Mutating a minibinder against a Flavobacteriales carboxypeptidase regulatory-like domain protein

The target was a carboxypeptidase regulatory-like domain-containing protein from a Flavobacteriales bacterium, possibly a single domain of it: MRLVNIACLFLPYLAAAQTAEQVQLHGTVTDARSGKVVHTTVEWRDPAGALMALAPVNTDGRYALFVPADARGTLCVLAENGYADLHVPLPDLRLDARTFGIDLVLQPR

The starting design was an 85-residue minibinder: MKLRKLASDYYDLNDDEDYEEFKKLLEKYKPYIKDVYADGGTYNIDFKDEKGELSKLLSIFLVEDEDGDEEAEVTLYEIERIRNQ

In silico complex, binder last:
Amino acid sequence: MRLVNIACLFLPYLAAAQTAEQVQLHGTVTDARSGKVVHTTVEWRDPAGALMALAPVNTDGRYALFVPADARGTLCVLAENGYADLHVPLPDLRLDARTFGIDLVLQPR
Amino acid sequence: MKLRKLASDYYDLNDDEDYEEFKKLLEKYKPYIKDVYADGGTYNIDFKDEKGELSKLLSIFLVEDEDGDEEAEVTLYEIERIRNQ
Repeated sequence: MRLVNIACLFLPYLAAAQTAEQVQLHGTVTDARSGKVVHTTVEWRDPAGALMALAPVNTDGRYALFVPADARGTLCVLAENGYADLHVPLPDLRLDARTFGIDLVLQPR
Repeated sequence: MKLRKLASDYYDLNDDEDYEEFKKLLEKYKPYIKDVYADGGTYNIDFKDEKGELSKLLSIFLVEDEDGDEEAEVTLYEIERIRNQ
């Protein structure tokens, strides 16, 4: 109940702050073979490969990462033991609301 | 990059003392909060070193258990550069 109230208190601020063009990327990170959550780090890197932001996969198996609506580059999971590196091009976030769901699936080596 | 956990703490948001301490935590880091978030209950506060590089991350994760008890998991991470990345 308090968690829902805290989230609701911030929703109007995010709506007003959306004139500043911030988008929340969220989703799961899973093993392609087992479907199990992989607790790792999700990164946003620009087209030159520079680290712009990052987020952990939380205990619920989800990550949340805030990026500008005009963000370019990739969403990445890199150097996770037992998995190939993952690079997912960011879609055009300017066409979406304030949140965008992207589930990441890691390929076992 | 890898995240190395430096510290982790839990706040029982149904307990008045813990709730007040959690609010003090949010006020302490308010100048650094860039990602105010309303869905999913997660806030990430990144910190840069003197060279402007990301060096630490404070993750605030709000959860509700099966009994309806609300808690905040607050974790401070070191951001570790992986060799050759």

The site combined the target's largely hydrophobic N-terminal segment with its strands and neighboring loops. At the start, binder M1 and L54 rested against target L51, while binder L3, Y77 and I79 covered a patch formed by target T41, L54 and P56. Binder T42 and N44 hydrogen-bonded to target N58 and the backbone of A64, and the binder loop around Y37 lay on target F66.

All structures and binding effects described here were computed, not measured. Each variant was built on the best design so far and compared with it.

G40V was expected to enhance affinity. Glycine in this binder loop had made no steady contact, whereas valine packed against target H26 and A64 and hydrogen-bonded through its backbone to target Q24. A branched side chain adds nonpolar surface and restricts a flexible backbone, and either effect may have helped. The pose also shifted, bringing binder D9 and Y10 into contact with target R2. This variant became the best design so far.

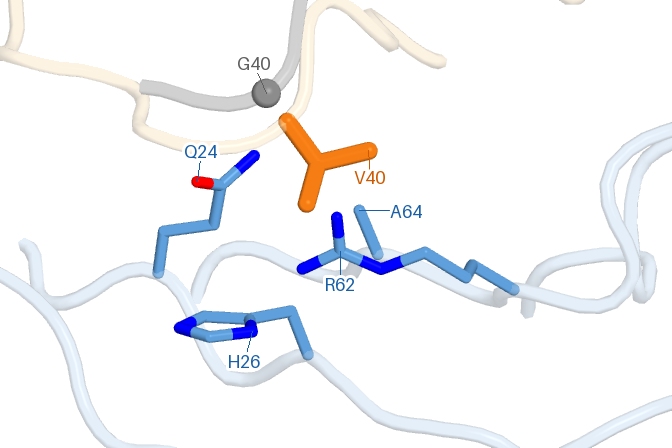
G40V beside target Q24, H26, R62 and A64, with the old residue in gray, the new one in orange and the target's residues in blue. The close-ups each come from a single predicted structure, whose polar contacts are dashed; the text goes by what most predictions agree on, which may be fewer bonds.

M1G with F47I was predicted to be very harmful. Binder M1 had packed on target E43 and L51, with a backbone hydrogen bond to E43, and F47, in the binder's second strand, had rested on target L14. Both mutations removed nonpolar bulk, but the variant could not be placed reliably on the target, and neither could be blamed alone.

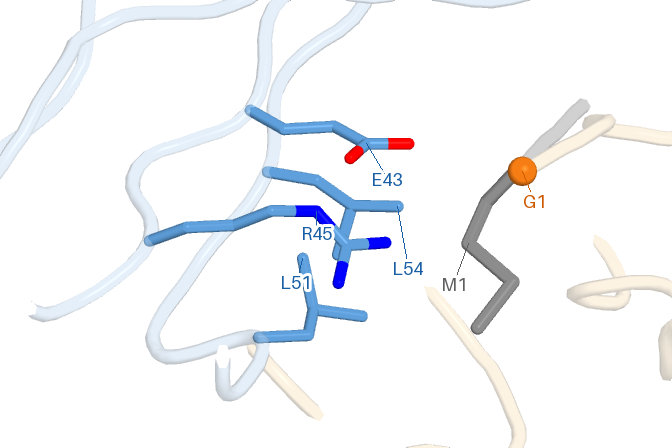
M1G overlaid on the earlier pose, near target E43, R45, L51 and L54.

E21K with F61V was expected to give a weaker binder. In the binder's third strand, F61 had lain against target N58 and D60, while the smaller valine only grazed N58. The charge reversal at helix position 21 ended a faint contact with target R2 and V4, and in the shifted pose binder D9 lost its salt bridge to R2. Both the missing ring and a lysine near that arginine were plausible causes.

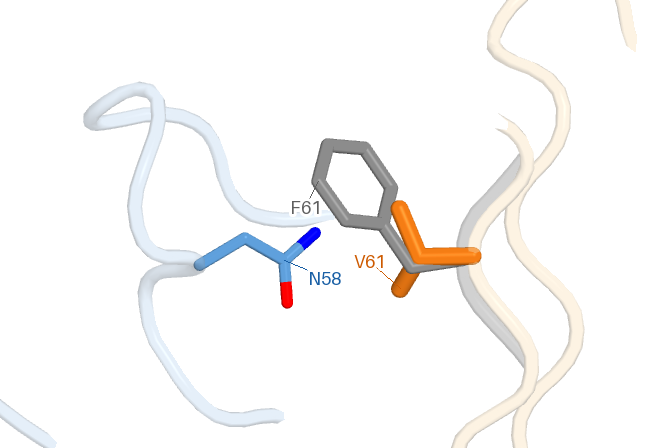
F61V near target N58, with the old binder overlaid on the new pose.

D46Y with F47V, neighbors in the binder's second strand, was expected to reduce affinity sharply. The tyrosine packed on target A53 and L54 and hydrogen-bonded to the L54 backbone, where aspartate had made only glancing contacts. Valine, however, lost the phenylalanine's contact with target L14. The pose moved, and binder D16 replaced D9 as the salt-bridge partner of target R2. New contacts at one position did not guarantee a better prediction overall.

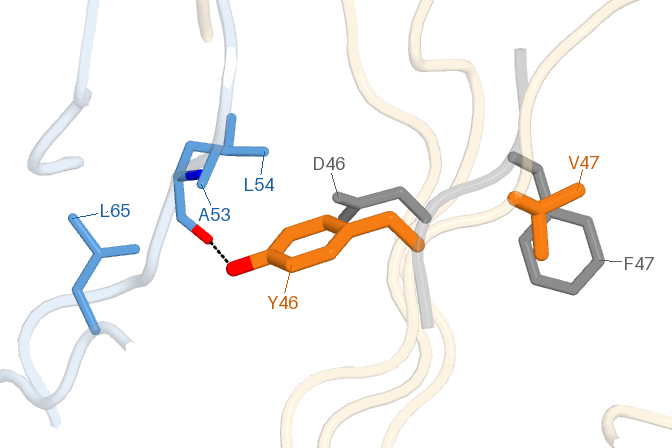
D46Y and F47V with target A53, L54 and L65.

S59V with Y77D was predicted to be strongly harmful. Binder S59, in the third strand, had only brushed target P56 and N58, but Y77, in the fourth, had packed on P56. Aromatic rings sit well against proline, and a small charged aspartate is a poor substitute. That made Y77D the likelier cause, although no trustworthy pose emerged to support the inference.

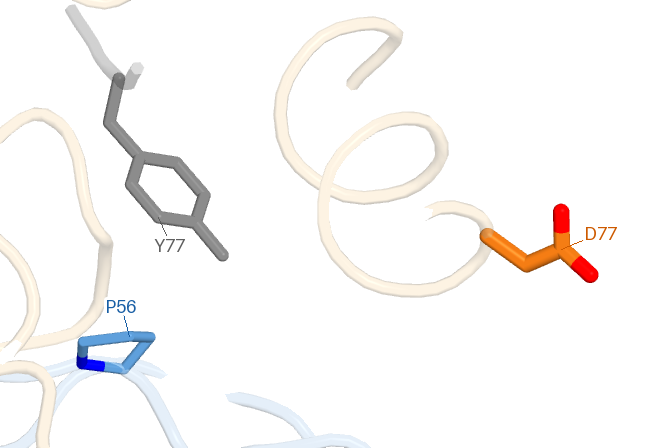
Y77D overlaid on the earlier pose, beside target P56.

K56V was expected to make a much weaker binder. This lysine in the binder's third strand had packed on target F10, and with valine the model found no dependable pose. Lysine carries a long hydrocarbon stem beneath its charge, so valine may simply have been too short, although loss of the charge could also have mattered.

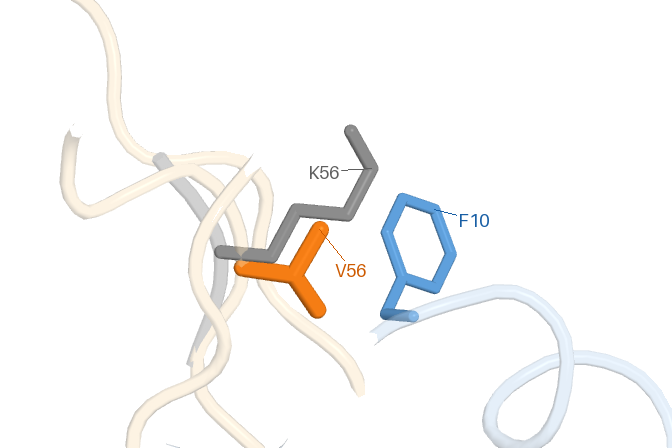
K56V and target F10.

K34P with R81E, both in binder loops, was predicted to be helpful. Proline packed on target Q18, Q22 and F66 just as lysine had, and position 81 made no steady contact before or after. Elsewhere, binder A7 and D9 gained contacts with target V4, while D9 gave up its salt bridge to R2. Proline may have stiffened its loop, but the two mutations could not be credited separately. Both were carried forward.

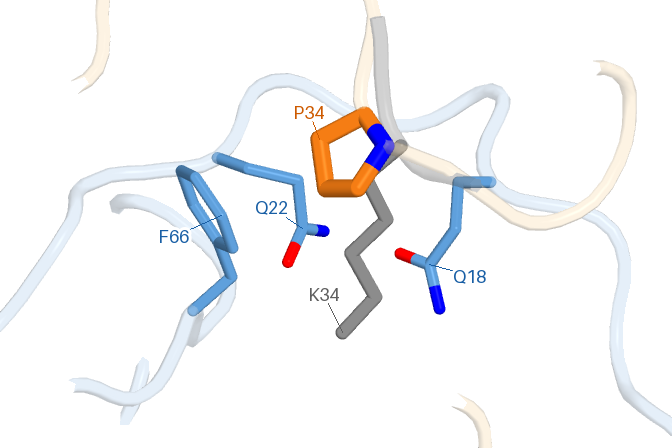
K34P with target Q18, Q22 and F66.

D35E with D39E was expected to produce a stronger binder. Each mutation lengthened an acidic side chain in the same binder loop. Position 35 had no steady contact in either form. E39 kept the backbone hydrogen bond to target Q24 and the packing on target H26 and T99, but lost aspartate's hydrogen bond to T99, so the contacts did not explain the gain. This variant became the best design so far.

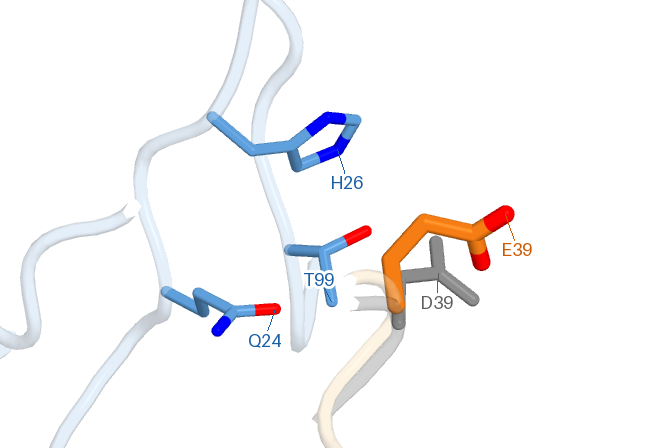
D39E with target Q24, H26 and T99.

V36M with L54V was expected to reduce affinity greatly. Valine at binder loop position 36 had packed on target F66, whereas methionine reached to target E21 and Q22 instead. In another binder loop, shortening L54 removed its contact with target L51 and left only a light touch on the target's own L54. Each mutation thus gave up a hydrophobic partner.

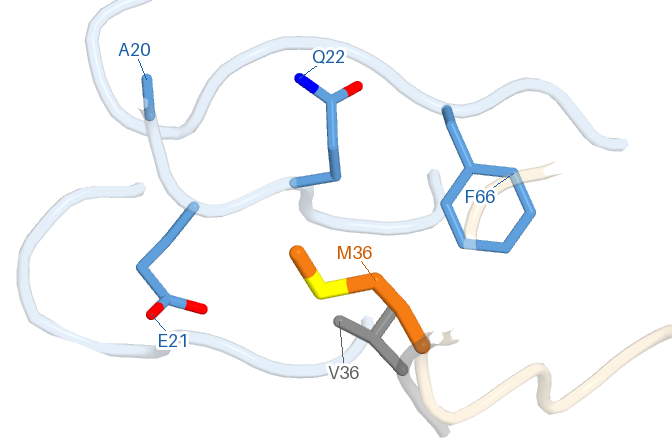
V36M among target A20, E21, Q22 and F66.

P34K with E39A was predicted to be very harmful. The restored lysine kept target Q22 but missed Q18 and F66. Alanine retained the backbone hydrogen bond to target Q24 and the contact with T99, but no longer reached H26. A backbone bond can survive the trimming of a side chain, yet here it apparently could not make up for thinner packing along the binder loop.

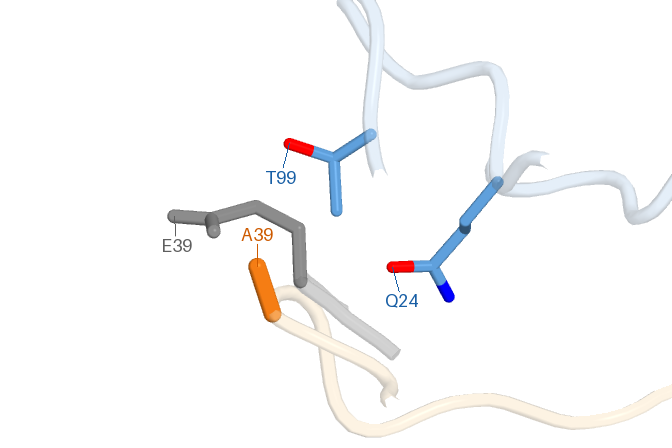
E39A near target Q24 and T99.

V36M alone was expected to reduce affinity. This time methionine kept target F66 and added Q22 and V23, so loss of F66 could not be the whole explanation for its poor showing. Elsewhere, binder T42 left target A64, and binder F47 and K56 left target L11. The longer side chain may have disturbed the wider fit, which compact valine preserved.

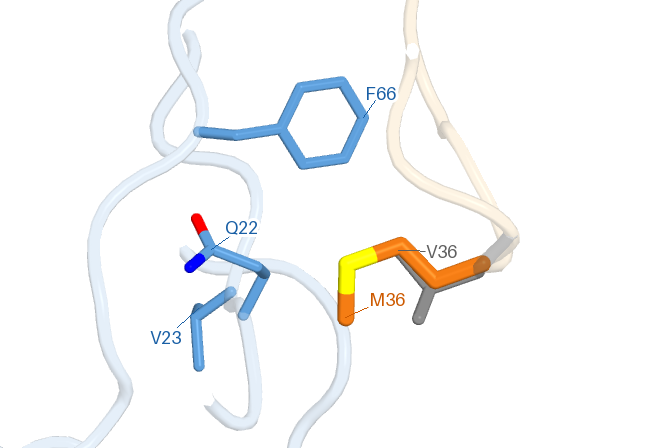
V36M with target Q22, V23 and F66.

A38P with T42I was expected to yield a weaker binder. Proline lost alanine's slight contacts with target Q24 and F66. In the binder's second strand, isoleucine kept target A64 and gained R62 and a backbone hydrogen bond to Q24, but it had no hydroxyl to replace threonine's bond to target N58. Binder E39 also lost its hold on target Q24, H26 and T99, suggesting that the loop had been rearranged unfavorably.

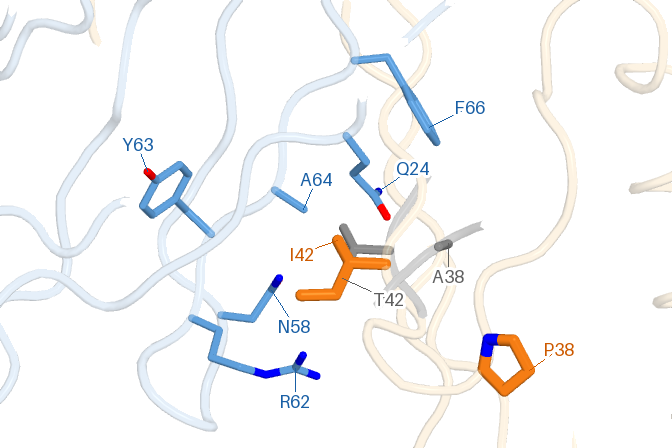
T42I and A38P with target Q24, N58, R62, Y63, A64 and F66.

V36M with Y37P was predicted to be harmful. Methionine traded target F66 for Q22 and R98, while proline lost the packing that binder Y37 had made on target R98 and T99. A tyrosine ring offers a broad face to an arginine side chain, which proline cannot match. Still, V36M alone had fared similarly, so any cost of Y37P remained uncertain.

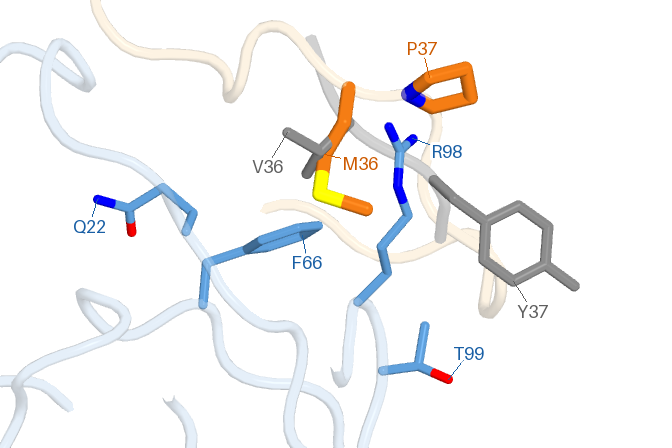
V36M and Y37P with target Q22, F66, R98 and T99.

Y37V with L58Y was expected to give a far weaker binder. In a shifted pose, valine lay on target A7, having left R98 and T99. L58, in the binder's third strand, had packed on target C8, but tyrosine found no steady partner and may have been too bulky there. Binder D9 and Y10 also lost contacts with target R2 and L3.

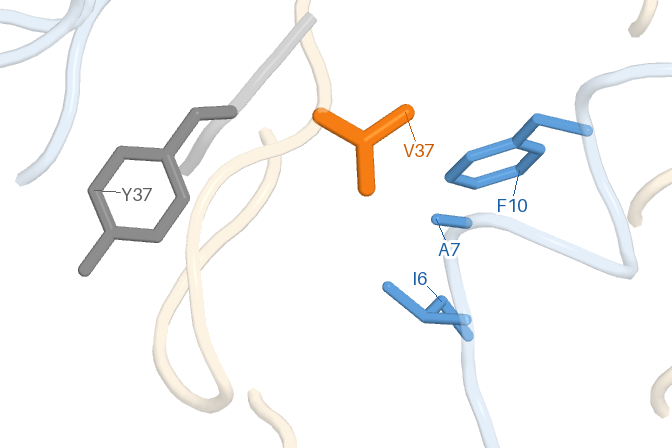
Y37V near target I6, A7 and F10, with the old binder overlaid on the new pose.

L54F with L76M was expected to reduce affinity severely. Binder L54 had packed on target L51, and L76, in the fourth strand, on target A7 and L11. Neither replacement held a steady contact, and the pose shifted. Since both new residues were still hydrophobic, shape probably mattered more than greasiness at one or both positions.

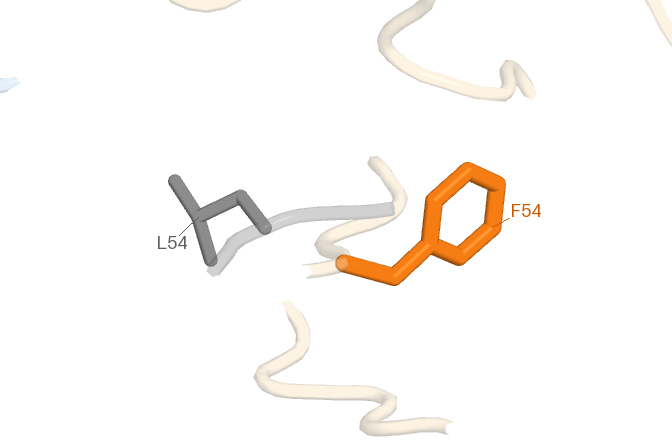
L54F, with no target residue close enough to be drawn.

N14D was predicted to be harmless, leaving affinity about unchanged. This binder loop position made no steady contact with either side chain, which probably explained why it tolerated a new charge. Some contacts along the target's N-terminal segment changed without a clear net effect, and the mutation was not kept.

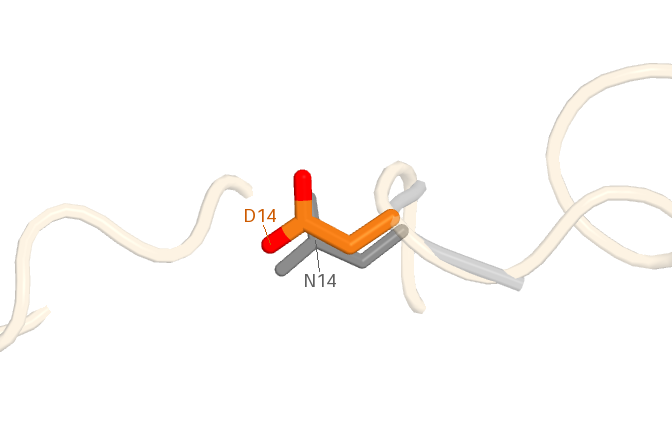
N14D, with no target residue near enough to show.

L54V alone was predicted to be highly harmful. Valine lost leucine's packing on target L51 and found no steady replacement, and binder D9 lost a hydrogen bond to the backbone of target L3. This mutation was therefore enough to account for the large drop seen when it accompanied V36M. With the phenylalanine variant, it suggested that leucine's particular reach and shape suited this spot.

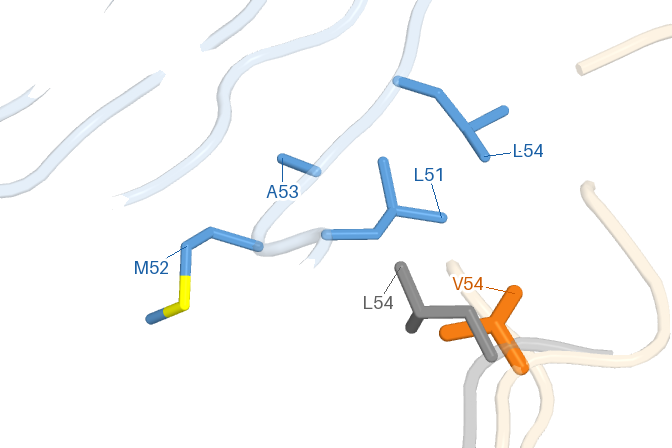
L54V with target L51, M52, A53 and L54.

K48R was expected to leave affinity essentially the same. In the binder's second strand, lysine had skimmed target P12 and L14, and arginine skimmed Y13 and M52. Exchanging long, positive side chains at the fringe of the interface apparently mattered little, and lysine was retained.

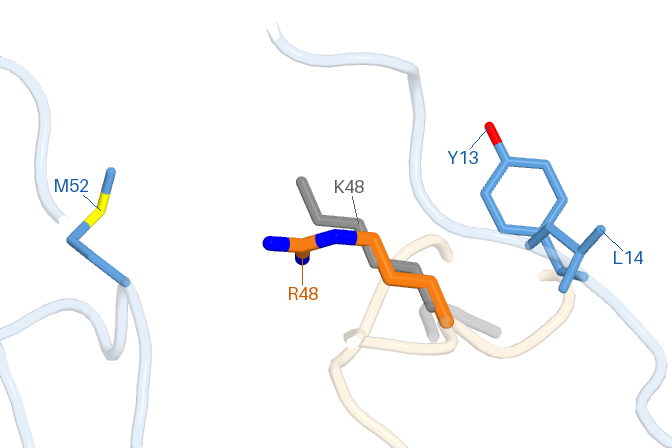
K48R with target Y13, L14 and M52.

P34K with F47Y was expected to make a much weaker binder. Binder P34 had packed on target Q18, Q22 and F66, and F47 on target L11 and A15. Neither new residue made steady contact, and the shifted pose also separated binder M1 from target E43. Tyrosine's hydroxyl may have suited the nonpolar patch poorly, but the effect of losing proline could not be separated from it.

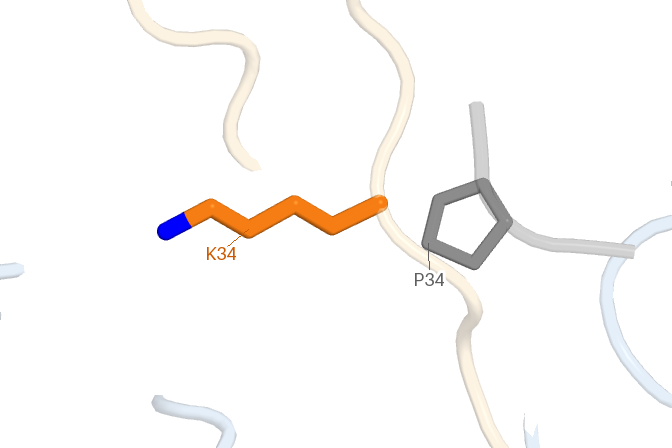
P34K, with no target residue within drawing range.

The best design overall carried K34P, D35E, D39E, G40V and R81E. It had a confidently modelled interface and was expected to be a much stronger binder than the start. Its sequence was: MKLRKLASDYYDLNDDEDYEEFKKLLEKYKPYIPEVYAEVGTYNIDFKDEKGELSKLLSIFLVEDEDGDEEAEVTLYEIEEIRNQ

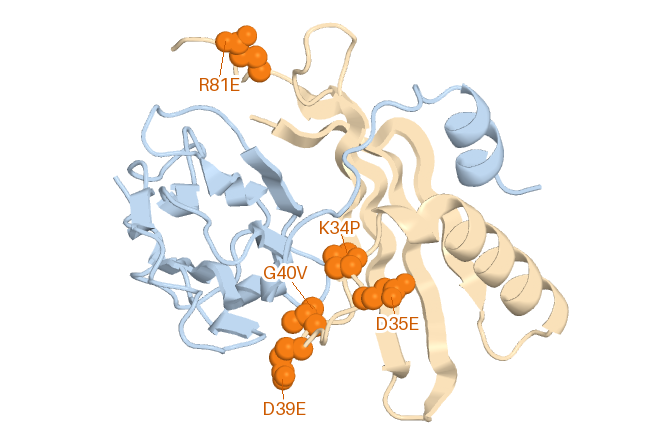
The final complex, with the target in pale blue, the binder in pale orange and the side chains that differ from the start as orange spheres.

The predictions favored a binder that gripped the target's strands and its N-terminal segment together. The clearest evidence came from single mutations: valine over glycine at binder position 40, against target H26 and A64; compact valine over methionine at 36, against F66; leucine over valine at 54, against L51; and long lysine over valine at 56, against the N-terminal segment.

Paired mutations gave more tentative support for proline at binder position 34 and glutamate at 39. They also favored keeping binder M1, the hydroxyl of T42, the leucines at 58 and 76, and the rings of Y37, F61, Y77 and especially F47, whose every replacement came in a variant predicted to be far weaker. Around target R2, the final model placed acidic binder residues D18 and E21 in salt bridges, with D9 bonding to the nearby target backbone.

The predictions argued against shortening side chains that reached hydrophobic partners, assuming that any greasy residue could replace another, and accepting new local contacts at the expense of the wider fit. Conservative changes were tolerated at binder positions 14 and 48, which had little or no contact with the target.